# Tuning a nanobody against a HicA-family toxin, one substitution at a time

The target is a type II toxin-antitoxin system HicA family toxin from Cyanobacteriota.

Target sequence: MPRKIRNYKAELIALGFVQRRGKGSHQNWKHPQLQLLITIAFTNGEDTPLYLEKLLKQAIQELETIAAEESEE

Starting nanobody: QVQLVETGGGLVQPGGSLKLSCAASGSDSIFNAMGWYRQAPGKQRELVATMNINGNIMSEDSVKGRFTISRDNAKNTVYLQMNSLKPEDTAVYYCNAVGLLRRLRYYWGQGTQVTVSS

Structure prediction before any mutation:
């Protein structure tokens, strides 16, 4: 079963993403170490669509690469 | 090995209060996030509240104003103060910790039962 958007956002917070204030129904989430931007236009009770899960997977892989490089120094 | 141990669950009447605690052992570093999820029978495990290392909090709308999450980073411990409890809060409450040292790791406690019933 797909997870709810509230749980997806909880993971964004855990990873260090910051919600930027915006206009309209769109929430923009940015991580200071990453180039990618995650935009959420769903309510907390809705299911997370696959494309958002793919973006999160990409973000996690990038963060793990950064963390591994820093631990070697 | 990281271990998470929850305490503070139990049986309480509607309108009552409980305070959950979860202590983590086996980690030398502060977790990126610690928090609480809950699971009622036949339902998915769902977020209750989480707090990251910077103090940013996310909580489920139905618990806002009633539940307060806090952390003691020196003790690697997260707390959940639950007030104005309702029967719909009945669930197993799970402690969660998220760490990113080299790889993203998720840690879960065994859960503590909270039952709100007259």
């Amino acid at each position: 079963m797909p997870r709810k958007i509230r749980n997806y956002k909880a993971e964004l917070i855990a990873l260090g993403f910051v919600q930027r204030r915006g206009k309209g129904s769109h929430q923009n989430w940015k991580h200071p170490q990453l180039q990618l931007l995650i935009t959420i236009a769903f309510t907390n009770g809705e299911d997370t669509p696959l494309y958002l899960e793919k973006l999160l997977k990409q973000a996690i892989q990038e963060l793990e690469t950064i963390a591994a490089e820093e631990s070697e120094e | 090995q990281v271990q998470l141990v929850e305490t503070g669950g139990g049986l309480v009447q509607p309108g009552g209060s409980l305070k959950l605690s979860c202590a983590a052992s086996g980690s030398d570093s502060i977790f990126n996030a610690m928090g609480w999820y809950r699971q009622a029978p036949g339902k998915q495990r769902e977020l209750v509240a989480t707090m990251n290392i910077n103090g940013n909090i996310m909580s489920e709308d139905s618990v806002k104003g009633r539940f307060t999450i806090s952390r003691d980073n020196a003790k690697n411990t997260v707390y959940l103060q639950m007030n104005s409890l309702k029967p719909e809060d009945t669930a197993v409450y799970y402690c969660n910790a998220v760490g990113l040292l080299r790889r993203l790791r998720y840690y879960w406690g065994q859960g503590t039962q909270v039952t709100v019933s007259s």

All structures and outcomes described here are computed predictions; none has been measured at the bench.

## The CDR3 loop over the target's helices

The first variant carries G99L. Position 99 lies in CDR3 of the binder, counting residues sequentially along the chain shown. In the starting design, which serves as the first reference, G99 has no steady contact with the target. What is modeled here is a glycine becoming a leucine, and it appears to enhance binding to the target. L99 makes no steady contact either. The visible change is elsewhere: the binder's E60 now forms a salt bridge with the target's R6. Opposite charges make that a favorable pairing, but the contacts do not show how residue 99 would bring it about. G99L is carried forward into the reference.

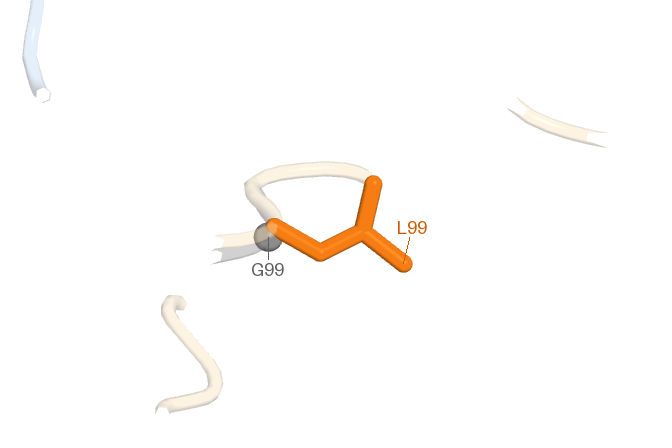
Close-up of G99L, with the old side chain in gray and the new one in orange; any target residue would be blue, but none is close enough to be drawn. Here and below, any dashes link polar atoms that lie close in one sampled model; a bond that most other predictions lack is treated as absent in the text.

Next comes L101P, also in CDR3. In the reference, L101 only grazes the target's A67. The L101P change seems to hurt, according to the prediction. P101 still just grazes A67, so the direct contact is much the same. What disappears is the packing of the neighboring L100 against the target's E64 and A67. Proline restricts the backbone, so the substitution may act by disturbing its neighbor. The reference keeps L101.

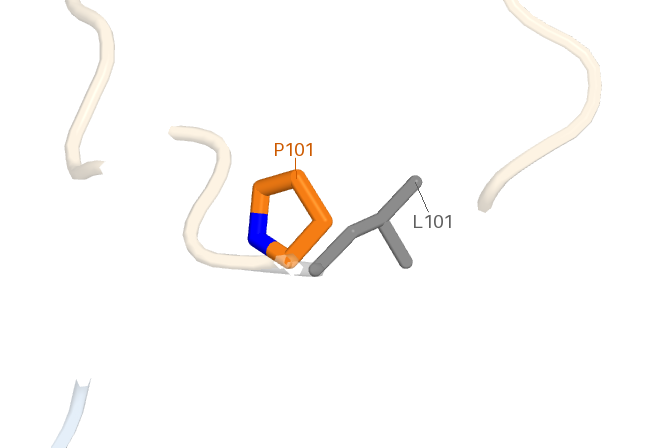
Close-up of L101P, with no target residue close enough to be drawn.

The following variant is L104H. In the reference, L104 sits in CDR3 with its side chain against the target's L15 and I60, while its backbone hydrogen-bonds to E64. Upon L104H, the complex with the target is predicted to form far less readily. The model does not settle on a reliable placement for H104, so no new contacts can be read. A likely factor is polarity: histidine is a poorer match than leucine for the greasy surface of L15 and I60. L104 stays.

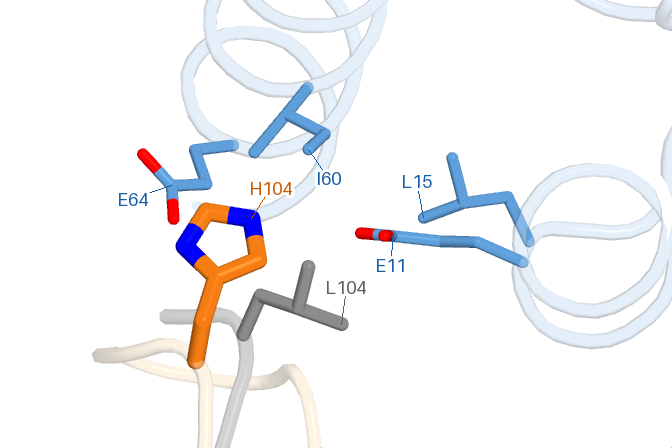
Close-up of L104H, with the target's E11, L15, I60 and E64.

The same position is then changed to tyrosine, L104Y, replacing the same leucine contacts with L15, I60 and E64. If L104Y is applied to this reference, predicted binding will go down. Yet Y104 looks well connected: it packs against the target's E11, L15 and I60, hydrogen-bonds to E11, and keeps the backbone bond to E64. R45 of the binder also gains a backbone hydrogen bond to N7. Against this, E60 loses both its packing and its salt bridge with R6, and L100 no longer packs on A67. Those losses may outweigh the local gains. The reference still has L104.

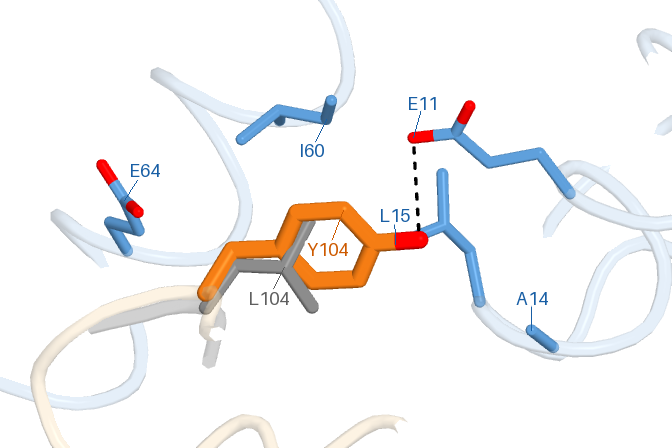
Close-up of L104Y, with the target's E11, A14, L15, I60 and E64.

## The CDR2 strip facing A10 and I13

T50P moves attention to CDR2, where T50 packs against the target's A10. The complex formed by the target and the binder bearing T50P is likely much looser than with the reference. P50 still packs on A10, and the binder's M58 even picks up packing on I13. The one listed loss is the hydrogen bond from R102 to the target's S71, which seems too little to account for so large a drop. The contacts leave this result mostly unexplained. T50 is retained.

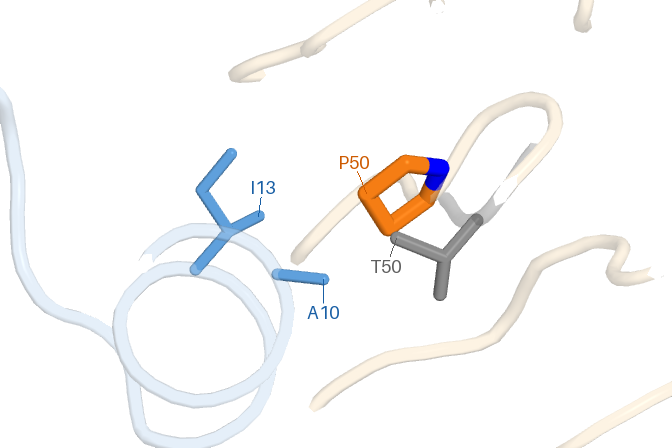
Close-up of T50P, with the target's A10 and I13.

N52F is also in CDR2. The side chain of N52 hydrogen-bonds to the backbone of the target's I13 and packs against the same residue. For variant N52F, predicted target affinity versus the reference is far lower. No dependable position emerges for F52. Phenylalanine has no polar group in its side chain, so it cannot replace the asparagine's hydrogen bond, and it is also considerably larger. N52 remains in the reference.

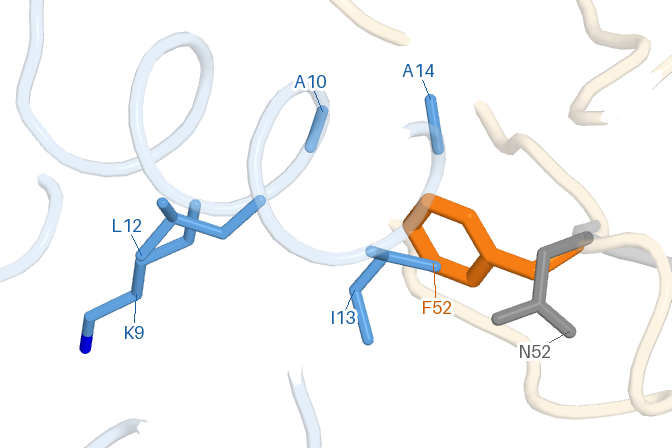
Close-up of N52F, laid onto the earlier design's pose, with the target's K9, A10, L12, I13 and A14.

N52M replaces the same asparagine, and so the same hydrogen bond and packing at I13, with a flexible nonpolar chain. What is modeled in this case is N52M, and it appears to impair binding to the target severely. Again the model gives no trustworthy placement for the new residue. Methionine is less bulky than phenylalanine around its tip but shares its inability to supply asparagine's hydrogen bond, which makes the missing polar group a plausible common cause. N52 stays.

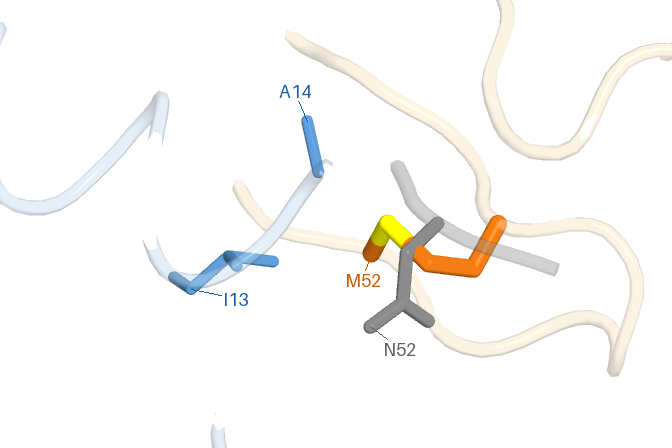
Close-up of N52M, with the target's I13 and A14.

## L100 and its neighbors across the interface

L100V trims a CDR3 side chain that, in the reference, packs against the target's L63, E64 and A67. The L100V change seems to hurt, and the predicted loss is large. V100 abandons all three of those contacts and only brushes L15, while E60 loses its salt bridge with R6. Valine is as nonpolar as leucine but shorter, so the likely problem is reach. L100 is kept.

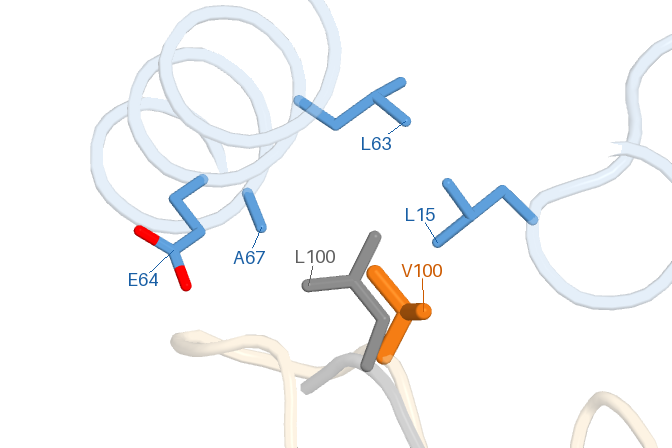
Close-up of L100V, with the target's L15, L63, E64 and A67.

The next variant combines T50Y and L104Q. In the reference, T50 packs on A10, while L104 packs on L15 and I60 and makes its backbone hydrogen bond to E64. Upon T50Y and L104Q together, the complex is predicted to form far less readily. Neither new residue has a reliable modeled position. Tyrosine adds bulk beside small A10, and glutamine puts a polar chain near L15 and I60. Either could be at fault, and this variant cannot separate them. Both substitutions are left out of the reference.

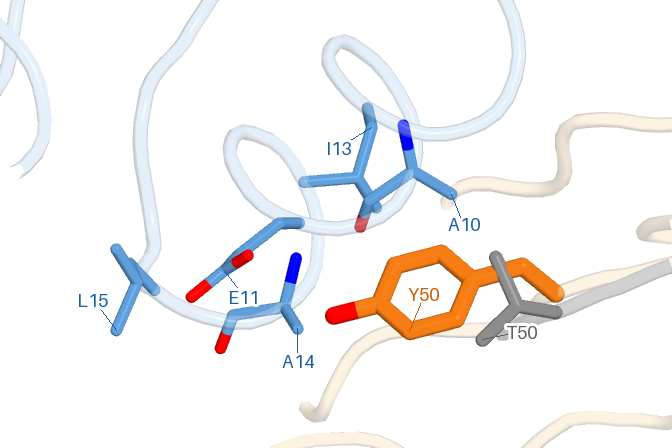
Close-up of T50Y from the T50Y and L104Q variant, laid onto the earlier design's pose, with the target's A10, E11, I13, A14 and L15.

L100R returns to the leucine that packs on L63, E64 and A67. If L100R is applied to the binder, predicted binding will go down. R100 does find partners: it hydrogen-bonds to the target's Q33 and to the backbone of L63, and it packs on L63. It gives up the packing on E64 and A67, though. The new polar contacts apparently do not repay the loss of a compact nonpolar side chain. L100 stays in place.

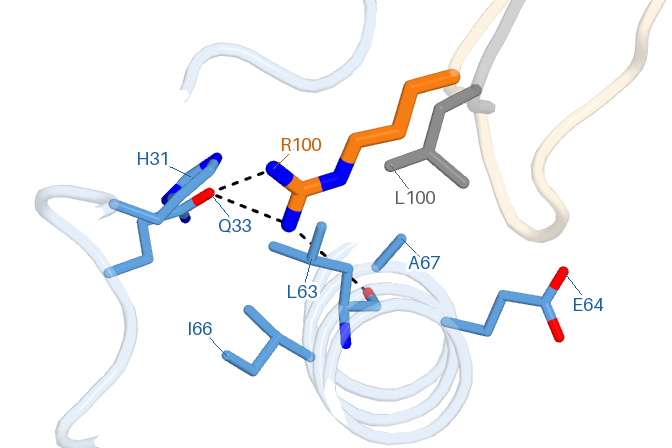
Close-up of L100R, with the target's H31, Q33, L63, E64, I66 and A67.

## CDR1 and the E11 side of CDR3

N32Y is in CDR1, where N32 comes only marginally close to the target's A14. The complex formed by the target and the binder bearing N32Y is likely much looser than with the reference. The model cannot place Y32 with any certainty, so there are no contacts to interpret. Size is the simplest suspect, since tyrosine is much larger than asparagine and the spot lies close to the target. N32 is retained.

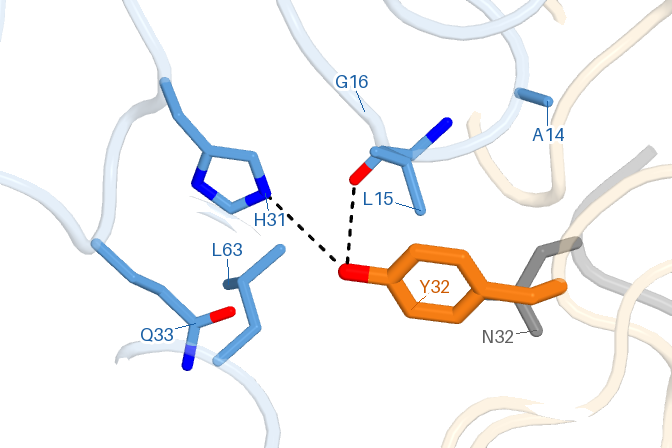
Close-up of N32Y, with the target's A14, L15, G16, H31, Q33 and L63.

Y106H changes a CDR3 tyrosine that both hydrogen-bonds to the target's E11 and packs against it. For variant Y106H, predicted target affinity versus the reference is higher. H106 preserves the hydrogen bond to E11 but not the packing. Elsewhere, L100 loses its packing on A67 and R102 its hydrogen bond to S71, so a contact tally does not explain the gain. One possibility is that histidine, smaller than tyrosine and able to carry positive charge, suits the acidic E11. Y106H joins G99L in the reference.

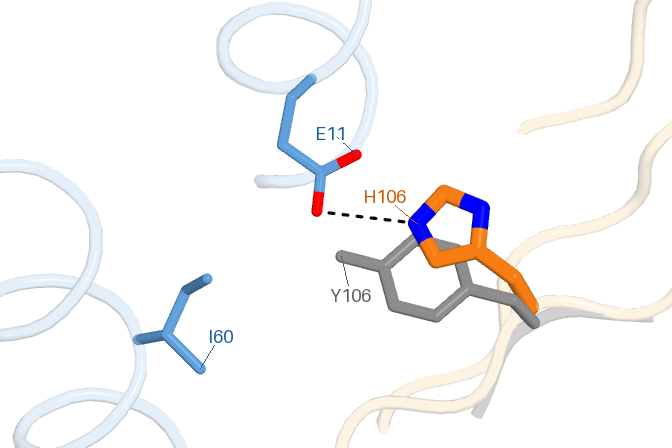
Close-up of Y106H, with the target's E11 and I60.

## CDR2 and CDR3 around the A14 surface

The next variant pairs T50E with V98P. In the reference, T50 packs on the target's A10, and V98, in CDR3, packs on A14. What is modeled is the pair T50E and V98P, and it appears to impair binding to the target severely. Neither E50 nor P98 settles into a credible position. Glutamate would place a charge against nonpolar A10, which is a reasonable concern, but the effects of the two substitutions cannot be told apart. T50 and V98 both stay.

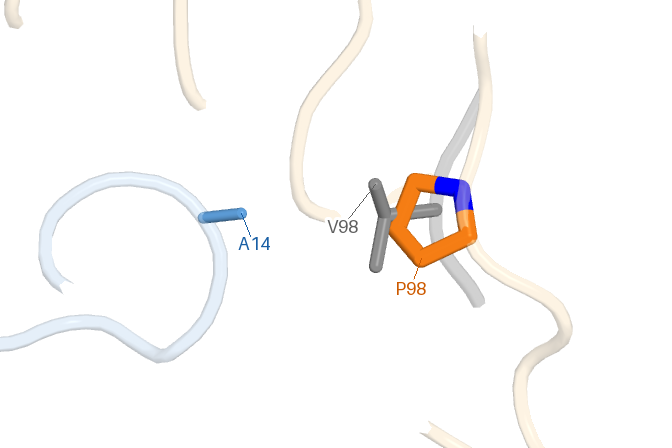
Close-up of V98P from the T50E and V98P variant, laid onto the earlier design's pose, with the target's A14.

L104Y is now modeled on the reference that carries L99 and H106. As before, it replaces a leucine that packs on L15 and I60 and bonds to E64 through its backbone. The L104Y change seems to do nothing to predicted binding. Y104 hydrogen-bonds to E11, packs on E11, L15, I60 and E64, and keeps the backbone bond. H106 gains packing on E11, while L100 loses its packing on L63. The same substitution was predicted to hurt when position 106 was tyrosine; perhaps the smaller histidine leaves Y104 more room near E11. The reference keeps L104.

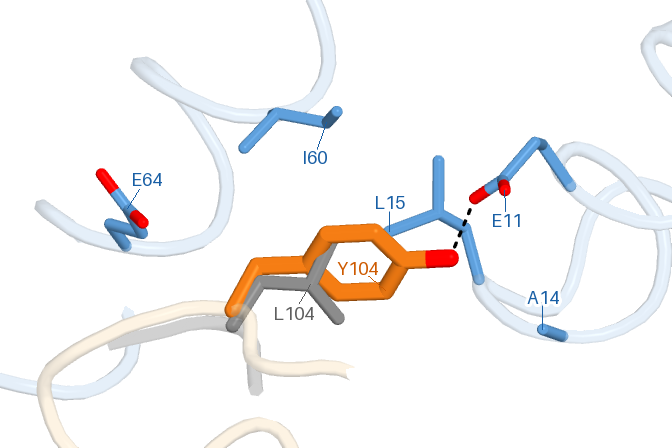
Close-up of L104Y in the binder carrying H106, with the target's E11, A14, L15, I60 and E64.

M58I and L104Y are then modeled together. In the reference, M58 in CDR2 packs on the target's R6 and K9, while L104 has its familiar contacts with L15, I60 and E64. Upon M58I and L104Y, the complex with the target is predicted to form more readily. I58 packs on K9 and I13, trading R6 for a nonpolar partner. Y104 hydrogen-bonds to E11, packs on E11, A14, L15, I60 and E64, and retains its backbone bond. The binder's L47 loses a backbone hydrogen bond to N7 and its packing on A10. Since L104Y alone made no difference on this same reference, the gain seems to need M58I, though whether M58I would suffice alone is not tested. Both substitutions enter the reference.

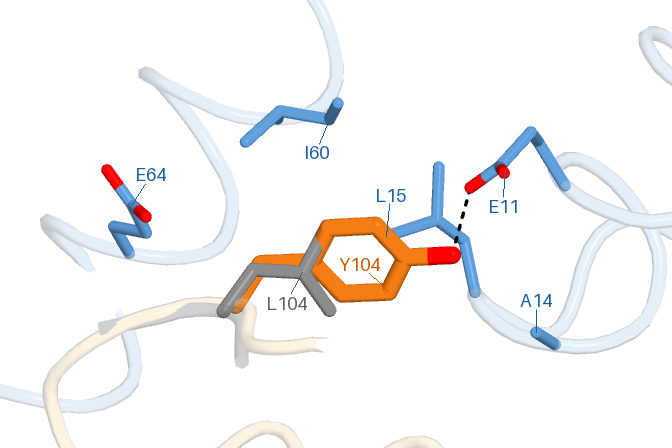
Close-up of L104Y from the M58I and L104Y variant, with the target's E11, A14, L15, I60 and E64.

R102H alters a CDR3 arginine that, in the reference, only skims the target's E64. If R102H is applied to the binder, predicted binding will go down. H102 lightly touches E64, A68 and S71, and L47 regains packing on A10, so the contacts offer no explanation. Charge may matter: arginine is reliably positive near acidic E64, whereas histidine often is not. R102 stays.

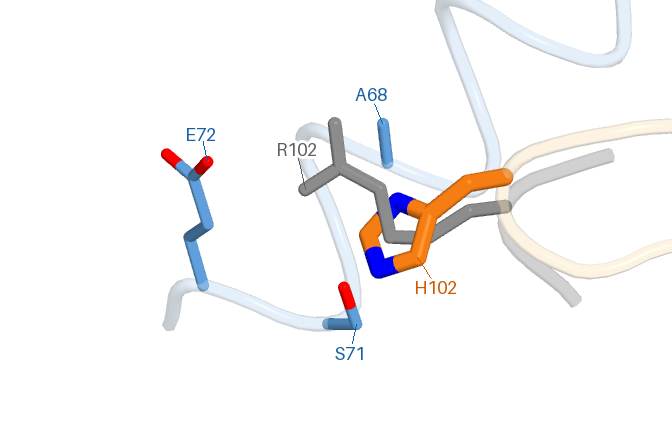
Close-up of R102H, with the target's A68, S71 and E72.

## The assembled design

The overall best design is the one carrying G99L, Y106H, M58I and L104Y. Its predicted binding is far better than that of the starting nanobody, and its modeled interface is confident.

Final nanobody: QVQLVETGGGLVQPGGSLKLSCAASGSDSIFNAMGWYRQAPGKQRELVATMNINGNIISEDSVKGRFTISRDNAKNTVYLQMNSLKPEDTAVYYCNAVLLLRRYRHYWGQGTQVTVSS

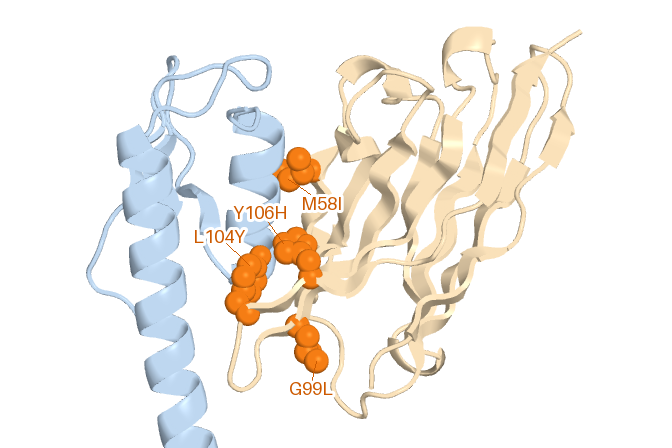
The whole final complex, with the target in pale blue, the binder in pale orange, and the side chains that differ from the start as orange spheres.

## What this target wants from a binder

The predictions favor a binder that sets small and nonpolar side chains against the target's A10, I13, A14, L15 and I60, and places polar partners precisely at the edges.

In CDR2, position 52 calls for asparagine, whose side chain bonds to the backbone of I13; both nonpolar replacements are predicted to be far worse. Position 50 favors threonine beside A10. Proline is strongly disfavored there, while the verdicts on tyrosine and glutamate are clouded by accompanying substitutions. Isoleucine at 58 suits K9 and I13, at least alongside Y104.

In CDR3, position 100 favors leucine: valine appears too short, and arginine's new hydrogen bonds do not compensate. Position 104 needs a side chain that can cover L15 and I60. Tyrosine does so while also reaching E11, but its predicted value depends on its surroundings, and histidine is a poor choice. Histidine at 106 is favored over tyrosine opposite E11. Arginine at 102 is preferred to histidine, and leucine at 101 to proline. Leucine at 99 helps without touching the target, for reasons the contacts leave open.

Near R6, acidic binder residues make sense: in the final model E60 packs against it and D61 forms a salt bridge. In CDR1, A33 packs on A14, and tyrosine at neighboring position 32 is best avoided.

The broader lesson is that extra contacts do not guarantee better predicted binding, and that a substitution is best judged again when its neighbors change.